Biochemist: The target is a colicin immunity protein from Pinibacter, and the sequence may be one domain of it: MLEYFGLIEKRMIINKLKKLLNNALISSREERILIIKEFQHAVWEDDSIEDENINDILTDAAYIFDFYEPNEEWRKEDPSYYGDERLIKEITQALQKLE
The starting binder is a 94-residue minibinder: QQQLQKLKKEFKAKLLAVQAAARKFNYDDSDDDDARALLRLIIEVIELLLQIRKYSNNRNTRRMIKMQLRVLFRAVRRIRRYLREKKQQKQQQQ

This is the structural model for those sequences.
Amino acid sequence: MLEYFGLIEKRMIINKLKKLLNNALISSREERILIIKEFQHAVWEDDSIEDENINDILTDAAYIFDFYEPNEEWRKEDPSYYGDERLIKEITQALQKLE
Amino acid sequence: QQQLQKLKKEFKAKLLAVQAAARKFNYDDSDDDDARALLRLIIEVIELLLQIRKYSNNRNTRRMIKMQLRVLFRAVRRIRRYLREKKQQKQQQQ
Repeated sequence: MLEYFGLIEKRMIINKLKKLLNNALISSREERILIIKEFQHAVWEDDSIEDENINDILTDAAYIFDFYEPNEEWRKEDPSYYGDERLIKEITQALQKLE
Repeated sequence: QQQLQKLKKEFKAKLLAVQAAARKFNYDDSDDDDARALLRLIIEVIELLLQIRKYSNNRNTRRMIKMQLRVLFRAVRRIRRYLREKKQQKQQQQ
């Protein structure tokens, strides 16, 4: 019973993370920022996912999302930061890799 | 294998540099330039860990790498928040 519960919980965590990414795609900028932060927090705090490929996809996404900067003036100061167009592209690519 | 050992040596050296810069940052009321330098060092360590991860098949090693990344990203966010708040203060000033 507890072993099956653990397997269900691991599947629920991955599905929760996918749902966060999908919700970020359809949300306003302000809501998307909060959702992406929630996604990043969940990814970095999770120890339950053992599949190395899934973990790499999730951590890579959490890493690249840190370079999103909605403020255009601040983006001009550092070309490593990107705006909304690329954030949507990165979210979509992460979801495609997780299929 | 020689590539992995080179990456590990570079990681240990950069991590020590981050630790030294972080101790100085906390004691000396650092300015924007010090915060940006620390941020750059932390990002370099993160990128080294991601490269080391590519060569790592050991589950315990990969788990340890993720634990290190978690700590480093918490630090990145604290420093970026500090820098953002200072920029907002300058914009409000004029």
Both the structures and the effects on binding discussed here are computed, and no experiment has tested them. Round 1 pairs two mutations, leucine 50 to threonine on helix 2 and arginine 59 to phenylalanine at the start of helix 3. What do the old residues do?

Structural biologist: In the parent, the binder's Leu50 lies against the target's Tyr63, and its Arg59 forms a salt bridge with the target's Glu50. The double mutant ranks far lower, so the parent stays. The model no longer settles on a dependable arrangement, which leaves no new contacts to read. Probably the loss of a greasy side chain, of a positive charge, or of both is to blame; the pair can't be separated.

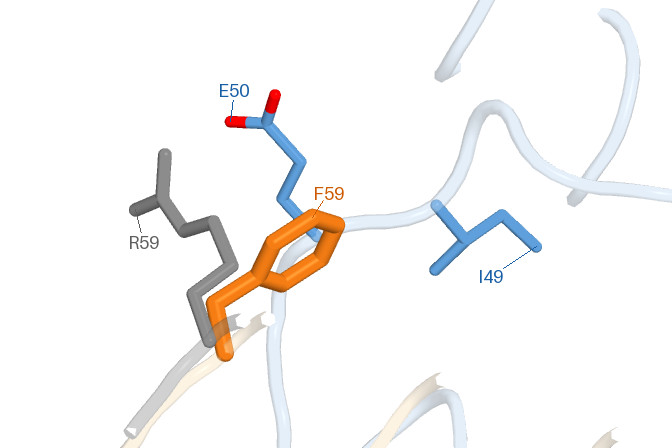
Arginine 59 to phenylalanine, with the old side chain in gray, the new one in orange and the target's residues, including Glu50, in blue. Each close-up shows one of several predicted models, with close polar atoms joined by dashes; some don't hold up in repeat predictions, and the text doesn't count them.

Biochemist: Round 2 swaps arginine for lysine twice, at 53 on helix 2 and at 80 on helix 3. The charge is kept both times. What is at stake?

Structural biologist: Arg53 forms salt bridges with the target's Asp56 and Asp60 and hydrogen-bonds to its Thr59. Arg80 hydrogen-bonds to the backbone of the target's Asp66 and rests against its Tyr81. Together the mutations are predicted to be severely damaging, and the parent is kept. The binding pose becomes unreliable. Lysine has the charge but not arginine's broad, multi-pronged head group, which may matter at one of these sites or both.

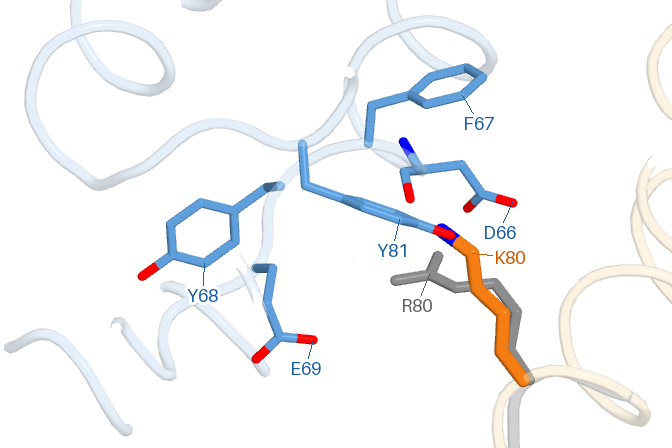
Arginine 80 to lysine, laid onto the earlier design's pose, near the target's Asp66 and Tyr81.

Biochemist: Round 3 is a single mutation on helix 2, leucine 39 to isoleucine. Does Leu39 touch the target?

Structural biologist: Only marginally, at the target's Tyr81. The mutation is predicted to be tolerated: the rank hardly moves, and the parent remains. Ile39 has no lasting contact of its own. In the model, the binder's Arg70 also loses its hydrogen bond to the backbone of Trp44 and its salt bridge with Asp47, both on the target. The near-neutral result fits a swap between two similar greasy residues at the interface's edge.

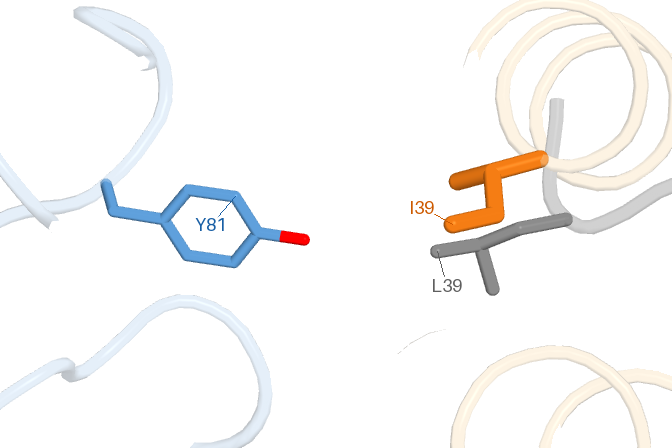
Leucine 39 to isoleucine, beside the target's Tyr81.

Biochemist: Round 4 has two mutations on helix 3, arginine 62 to glutamine and arginine 80 to threonine.

Structural biologist: Arg62 lies along the target's Glu52 and forms salt bridges with Glu52 and Asp56. Arg80 has the contacts with Asp66 and Tyr81 described before. Computed binding goes down sharply, so the parent is unchanged. No trustworthy pose emerges. Two positive charges disappear opposite an acidic surface, a likely cause, though the share of each is unknown.

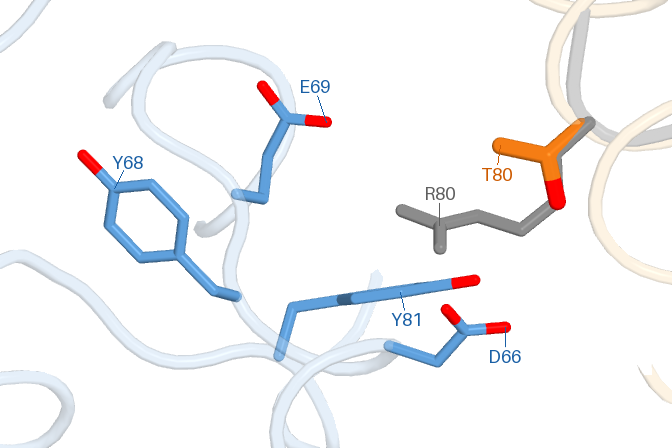
Arginine 80 to threonine, laid onto the earlier design's pose, near the target's Asp66 and Tyr81.

Biochemist: Round 5 returns to arginine-to-lysine swaps, now at 70 and 77, both on helix 3. What do those arginines hold?

Structural biologist: Arg70 hydrogen-bonds to the backbone of the target's Trp44, lies against Trp44 and Glu45, and forms a salt bridge with Asp47. Arg77 hydrogen-bonds to the target's Gln40 and pairs with Asp66. The double mutant ranks about level with the parent, which is retained. Lys70 still covers Trp44 and now pairs with Glu45, while Lys77 only grazes Asp66. Keeping the positive charge may be enough to offset the lost contacts.

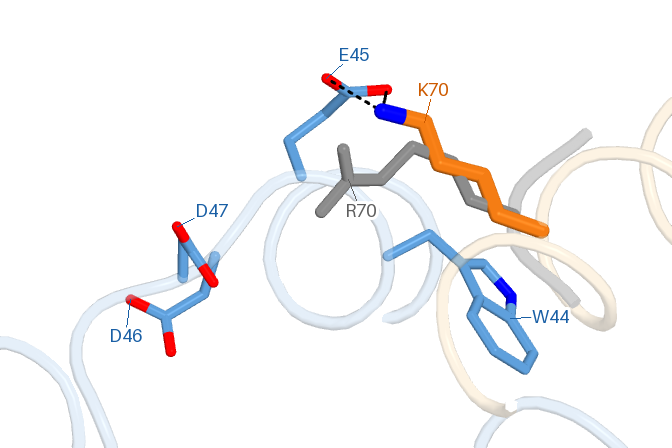
Arginine 70 to lysine, near the target's Trp44, Glu45 and Asp47.

Biochemist: Round 6 changes arginine 70 to methionine and arginine 84 to histidine. Arg84 is new to us.

Structural biologist: It sits further along helix 3, where it forms a salt bridge with the target's Glu69 and lies against Trp74. The pair ranks lower, and the parent holds its place. Met70 still covers Trp44 and His84 still covers Trp74, but the salt bridges to Asp47 and Glu69 are gone. The aromatic contacts survive while the charge pairing doesn't, which plausibly explains the drop.

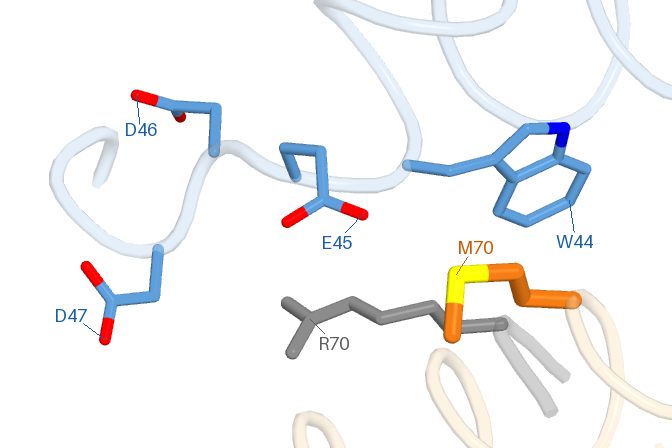
Arginine 70 to methionine, near the target's Trp44, Glu45 and Asp47.

Biochemist: Round 7 tests position 84 alone, arginine to tryptophan. It would put an aromatic residue next to the target's Trp74.

Structural biologist: It replaces the same Arg84 contacts, the Glu69 salt bridge and the Trp74 packing. Computed binding goes down, and the parent stays. Trp84 does lie against Trp74, and against Asn71 as well, but it can't pair with Glu69. Contacts made by the binder's Glu47, Arg53 and Arg70 also weaken. The extra aromatic surface apparently doesn't repay the lost charge.

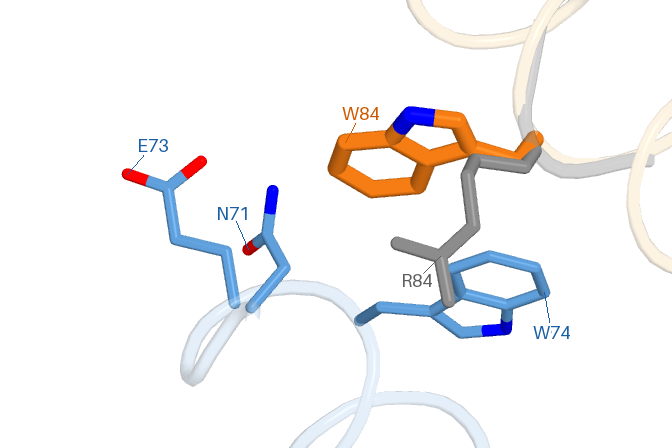
Arginine 84 to tryptophan, with the old binder laid onto the new pose, near the target's Asn71 and Trp74.

Biochemist: Round 8 combines leucine 50 to isoleucine with arginine 70 to phenylalanine.

Structural biologist: Leu50 is the residue against the target's Tyr63, and Arg70 the one reaching Trp44, Glu45 and Asp47. The double mutant ranks far lower and isn't carried forward. The predicted pose falls apart. Phe70 brings bulk but no charge, a reasonable suspect near Glu45 and Asp47, yet the change at 50 can't be cleared.

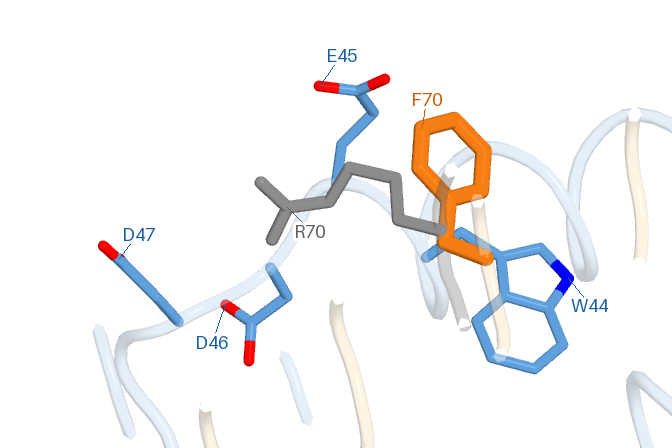
Arginine 70 to phenylalanine, near the target's Trp44, Glu45 and Asp47.

Biochemist: Round 9 is arginine 62 to threonine with arginine 77 to leucine.

Structural biologist: Arg62 pairs with the target's Glu52 and Asp56, and Arg77 with its Asp66. The combination is predicted to be highly damaging, and the parent continues. The model gives no pose worth interpreting. As in round 4, two positive charges vanish from a surface facing acids, which probably hurts.

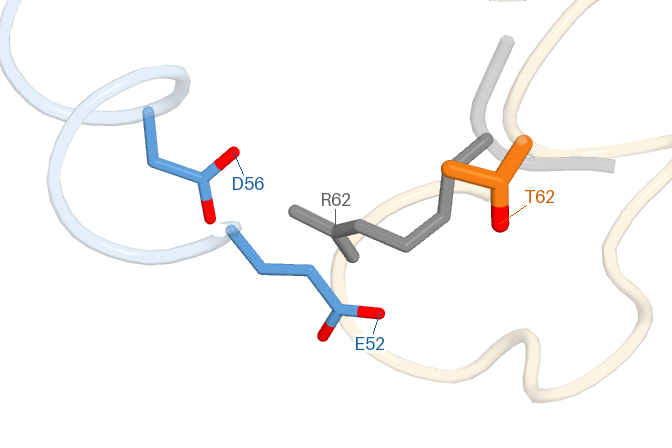
Arginine 62 to threonine, laid onto the earlier design's pose, near the target's Glu52 and Asp56.

Biochemist: Round 10 changes isoleucine 42 to lysine on helix 2 and glutamine 88 to glutamate near the end of helix 3. Do the old residues contact the target?

Structural biologist: Neither has a lasting contact. The double mutant ranks higher and becomes the parent, so Lys42 and Glu88 are carried forward. Lys42 still makes no steady contact, whereas Glu88 now lies against the target's Trp74. Elsewhere, the binder's Arg80 gains packing against Asp66, and Arg70 loses its packing against Trp44. These mixed changes don't clearly explain the gain, and it can't be assigned to either mutation.

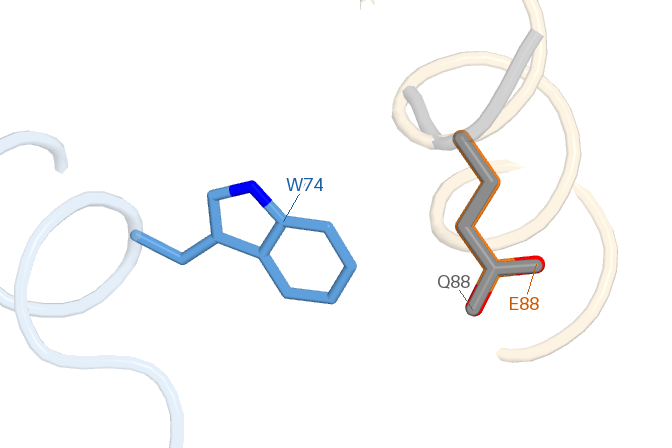
Glutamine 88 to glutamate, beside the target's Trp74.

Biochemist: On that new parent, round 11 makes two helix 2 mutations, isoleucine 43 to valine and arginine 53 to methionine.

Structural biologist: Ile43 lies against the target's Phe67, and Arg53 engages Asp56, Thr59 and Asp60. Computed binding falls steeply, leaving the parent in place. Val43 keeps the Phe67 contact, but Met53 touches only Thr59, and the whole binder shifts. Losing the charge that faced two aspartates is the likelier cause, though the mutations weren't separated.

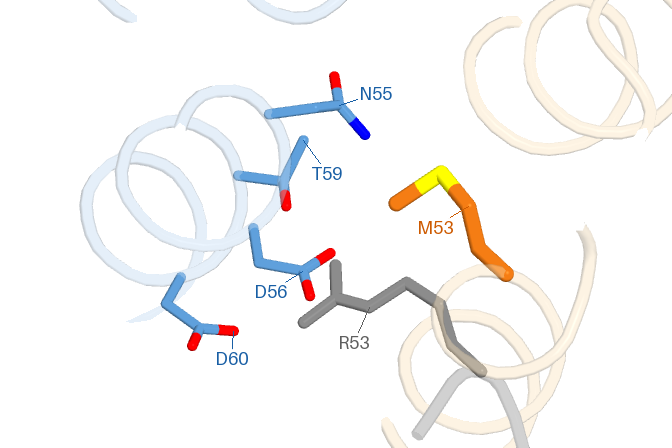
Arginine 53 to methionine, near the target's Asp56, Thr59 and Asp60.

Biochemist: Round 12 reverses a charge, arginine 62 to glutamate, and trims phenylalanine 73 to leucine, both on helix 3.

Structural biologist: Arg62 sits by the target's Glu52 and Asp56; Phe73 lies against Gln40, Trp44 and Asp66. The pair ranks far lower, and the parent is kept. No reliable pose remains. Glu62 would put a negative charge beside two others, so repulsion is a fair guess, but the part played by Leu73 stays open.

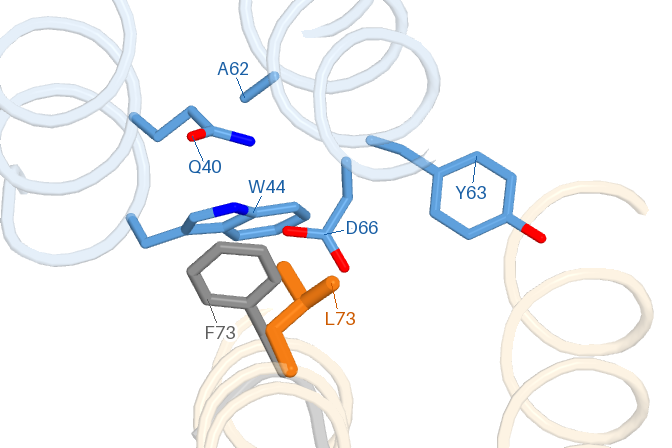
Phenylalanine 73 to leucine, laid onto the earlier design's pose, near the target's Gln40, Trp44 and Asp66.

Biochemist: Round 13 goes to helix 1, glutamine 19 to isoleucine.

Structural biologist: Gln19 has no steady contact with the target. The mutation is predicted to be tolerated, with essentially no change in rank, and the parent stays. Ile19 makes no lasting contact either, which fits the flat result.

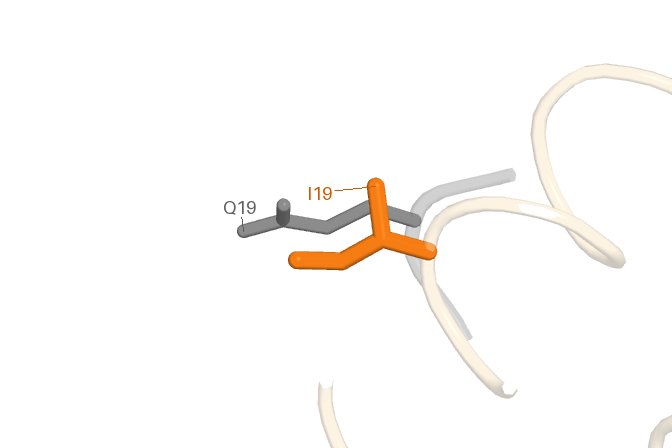
Glutamine 19 to isoleucine, at a site with no target residue close enough to draw.

Biochemist: Round 14 repeats arginine 80 to lysine, this time alone and on the current parent.

Structural biologist: Here Arg80 hydrogen-bonds to the target's Tyr81 and to the backbone of Asp66, pairs with Asp66, and lies against both. The mutation is predicted to be advantageous, so Lys80 joins the parent. Lys80 keeps the backbone hydrogen bond, the salt bridge and the packing against Tyr81, but not the hydrogen bond to Tyr81. Preserved charge may explain why the swap is accepted; the contacts don't show why it ranks higher. It also shifts suspicion for round 2 toward position 53, with the caveat that the parent has changed since.

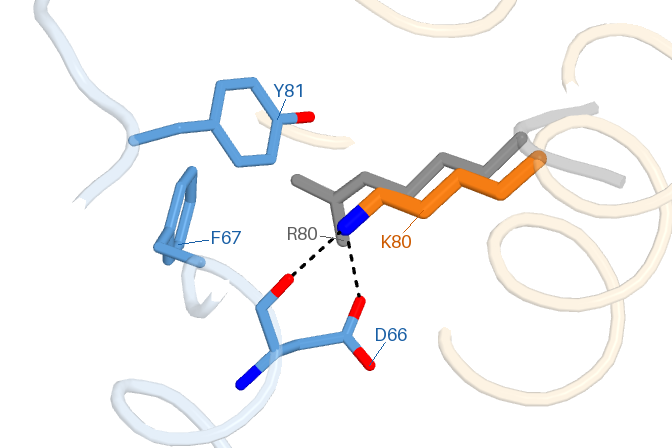
Arginine 80 to lysine, near the target's Asp66 and Tyr81.

Biochemist: Round 15 pairs alanine 17 to aspartate on helix 1 with phenylalanine 73 to valine on helix 3.

Structural biologist: Ala17 has no steady target contact, while Phe73 lies against the target's Trp44, Tyr63 and Asp66. The double mutant ranks higher, and both mutations enter the parent. Asp17 still touches nothing on the target, and Val73 keeps only Trp44. Lys80 also loses its salt bridge with Asp66. With contacts lost rather than gained, the interface doesn't explain the improvement, and neither mutation can claim it.

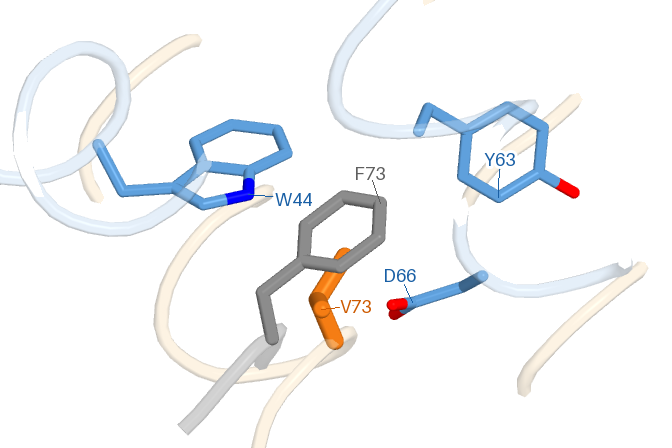
Phenylalanine 73 to valine, near the target's Trp44, Tyr63 and Asp66.

Biochemist: Round 16 is glutamate 47 to leucine on helix 2.

Structural biologist: Glu47 hydrogen-bonds to the target's Tyr63 and lies against it. Alone, this mutation is predicted to be strongly damaging, and the parent stands. Leu47 has only a faint touch on Tyr63, and Arg70 loses its hydrogen bond to the backbone of Trp44. Leucine can't replace the side-chain hydrogen bond, which probably accounts for much of the fall.

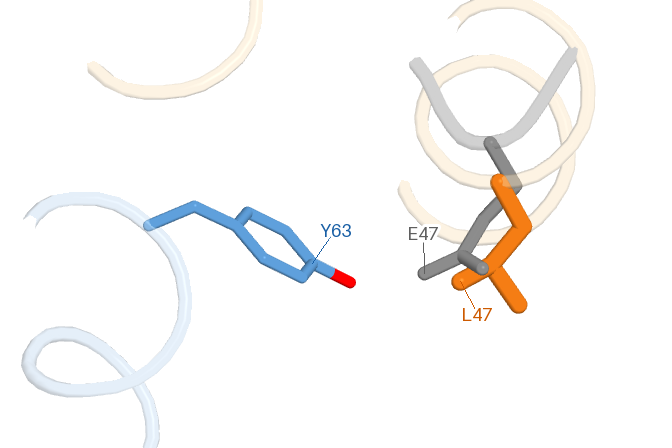
Glutamate 47 to leucine, beside the target's Tyr63.

Biochemist: Round 17 stays at that position, glutamate 47 to methionine. Methionine is longer and more flexible than leucine.

Structural biologist: The contacts at risk are the same two with Tyr63. Computed binding again drops a long way, and the parent is unchanged. Met47 makes just a slight contact with Tyr63. Its length doesn't help, consistent with a need for a polar group here.

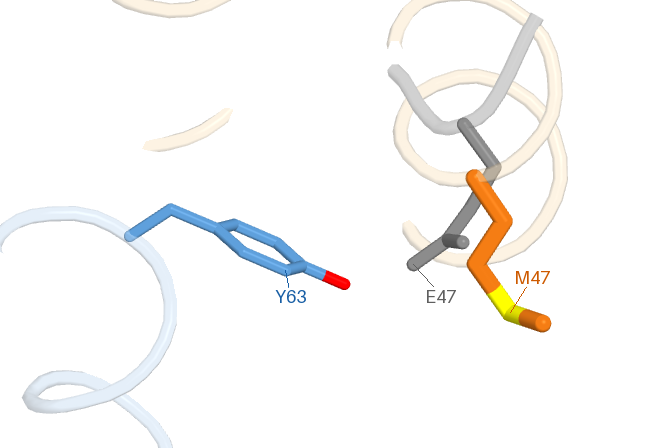
Glutamate 47 to methionine, beside the target's Tyr63.

Biochemist: Round 18 joins isoleucine 46 to lysine on helix 2 with arginine 62 to glutamine on helix 3.

Structural biologist: Ile46 lies against the target's Tyr63; Arg62 rests on Glu52 and pairs with Asp56. The double mutant ranks far lower and is not adopted. Its pose can't be trusted. Lysine puts a charge where a greasy residue met an aromatic ring, and glutamine removes one facing acids; either could be responsible.

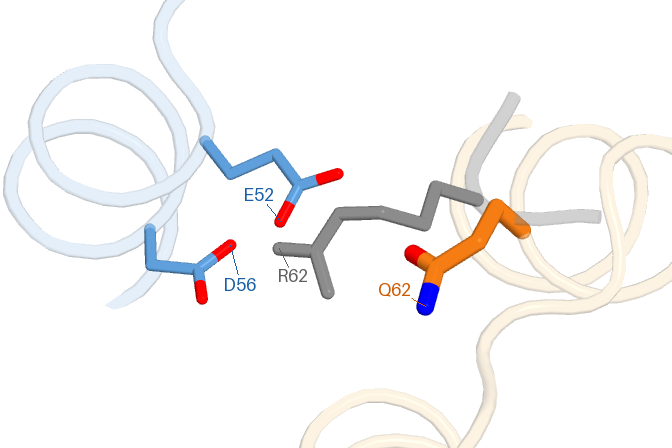
Arginine 62 to glutamine, laid onto the earlier design's pose, near the target's Glu52 and Asp56.

Biochemist: Which design ends up best overall?

Structural biologist: The parent from round 15, carrying Asp17, Lys42, Val73, Lys80 and Glu88. It ranks far above the starting design in the predictions: QQQLQKLKKEFKAKLLDVQAAARKFNYDDSDDDDARALLRLKIEVIELLLQIRKYSNNRNTRRMIKMQLRVLVRAVRRIKRYLREKKEQKQQQQ

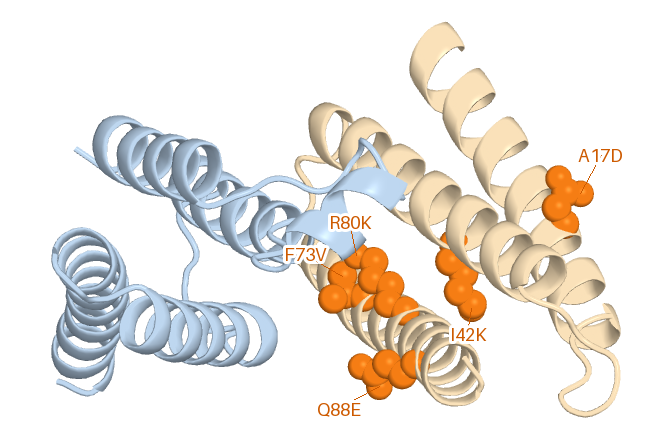
The whole final complex, with the target in pale blue, the binder in pale orange and the side chains that differ from the start as orange spheres.

Biochemist: So what does this target want from a binder?

Structural biologist: The predictions favor positive charge facing its acidic surface, with greasy side chains set among its aromatic residues. On helix 2, Ile43 meets the target's Phe67, while Ile46 and Leu50 meet Tyr63. On helix 3, Leu69 and Val73 meet Trp44. Position 73 doesn't need an aromatic ring, since valine was part of a gain; leucine there was tried only alongside a charge reversal at 62.

Biochemist: And the polar positions?

Structural biologist: Glu47 is the clearest case: leucine and methionine, each tested alone, both cost a great deal, so keep its hydrogen bond to Tyr63. Arg53, facing Asp56 and Asp60, looks best left as arginine, though lysine and methionine were each tried with a partner. Arg62, near Glu52 and Asp56, failed as glutamine, threonine and glutamate, again always in company. Position 84 wants a positive charge near Glu69 that can also cover Trp74; tryptophan alone ranks lower.

Biochemist: Where is there freedom?

Structural biologist: Lysine is favored at 80 in the later parent, and lysines at 70 and 77 together are tolerated. Positions 19 and 39 accept isoleucine with little effect. What to avoid is trading charge for grease opposite the acids, or removing the polar group at 47. And two of the three gains came from paired mutations that the contacts don't explain, so testing those mutations singly would teach more than copying them.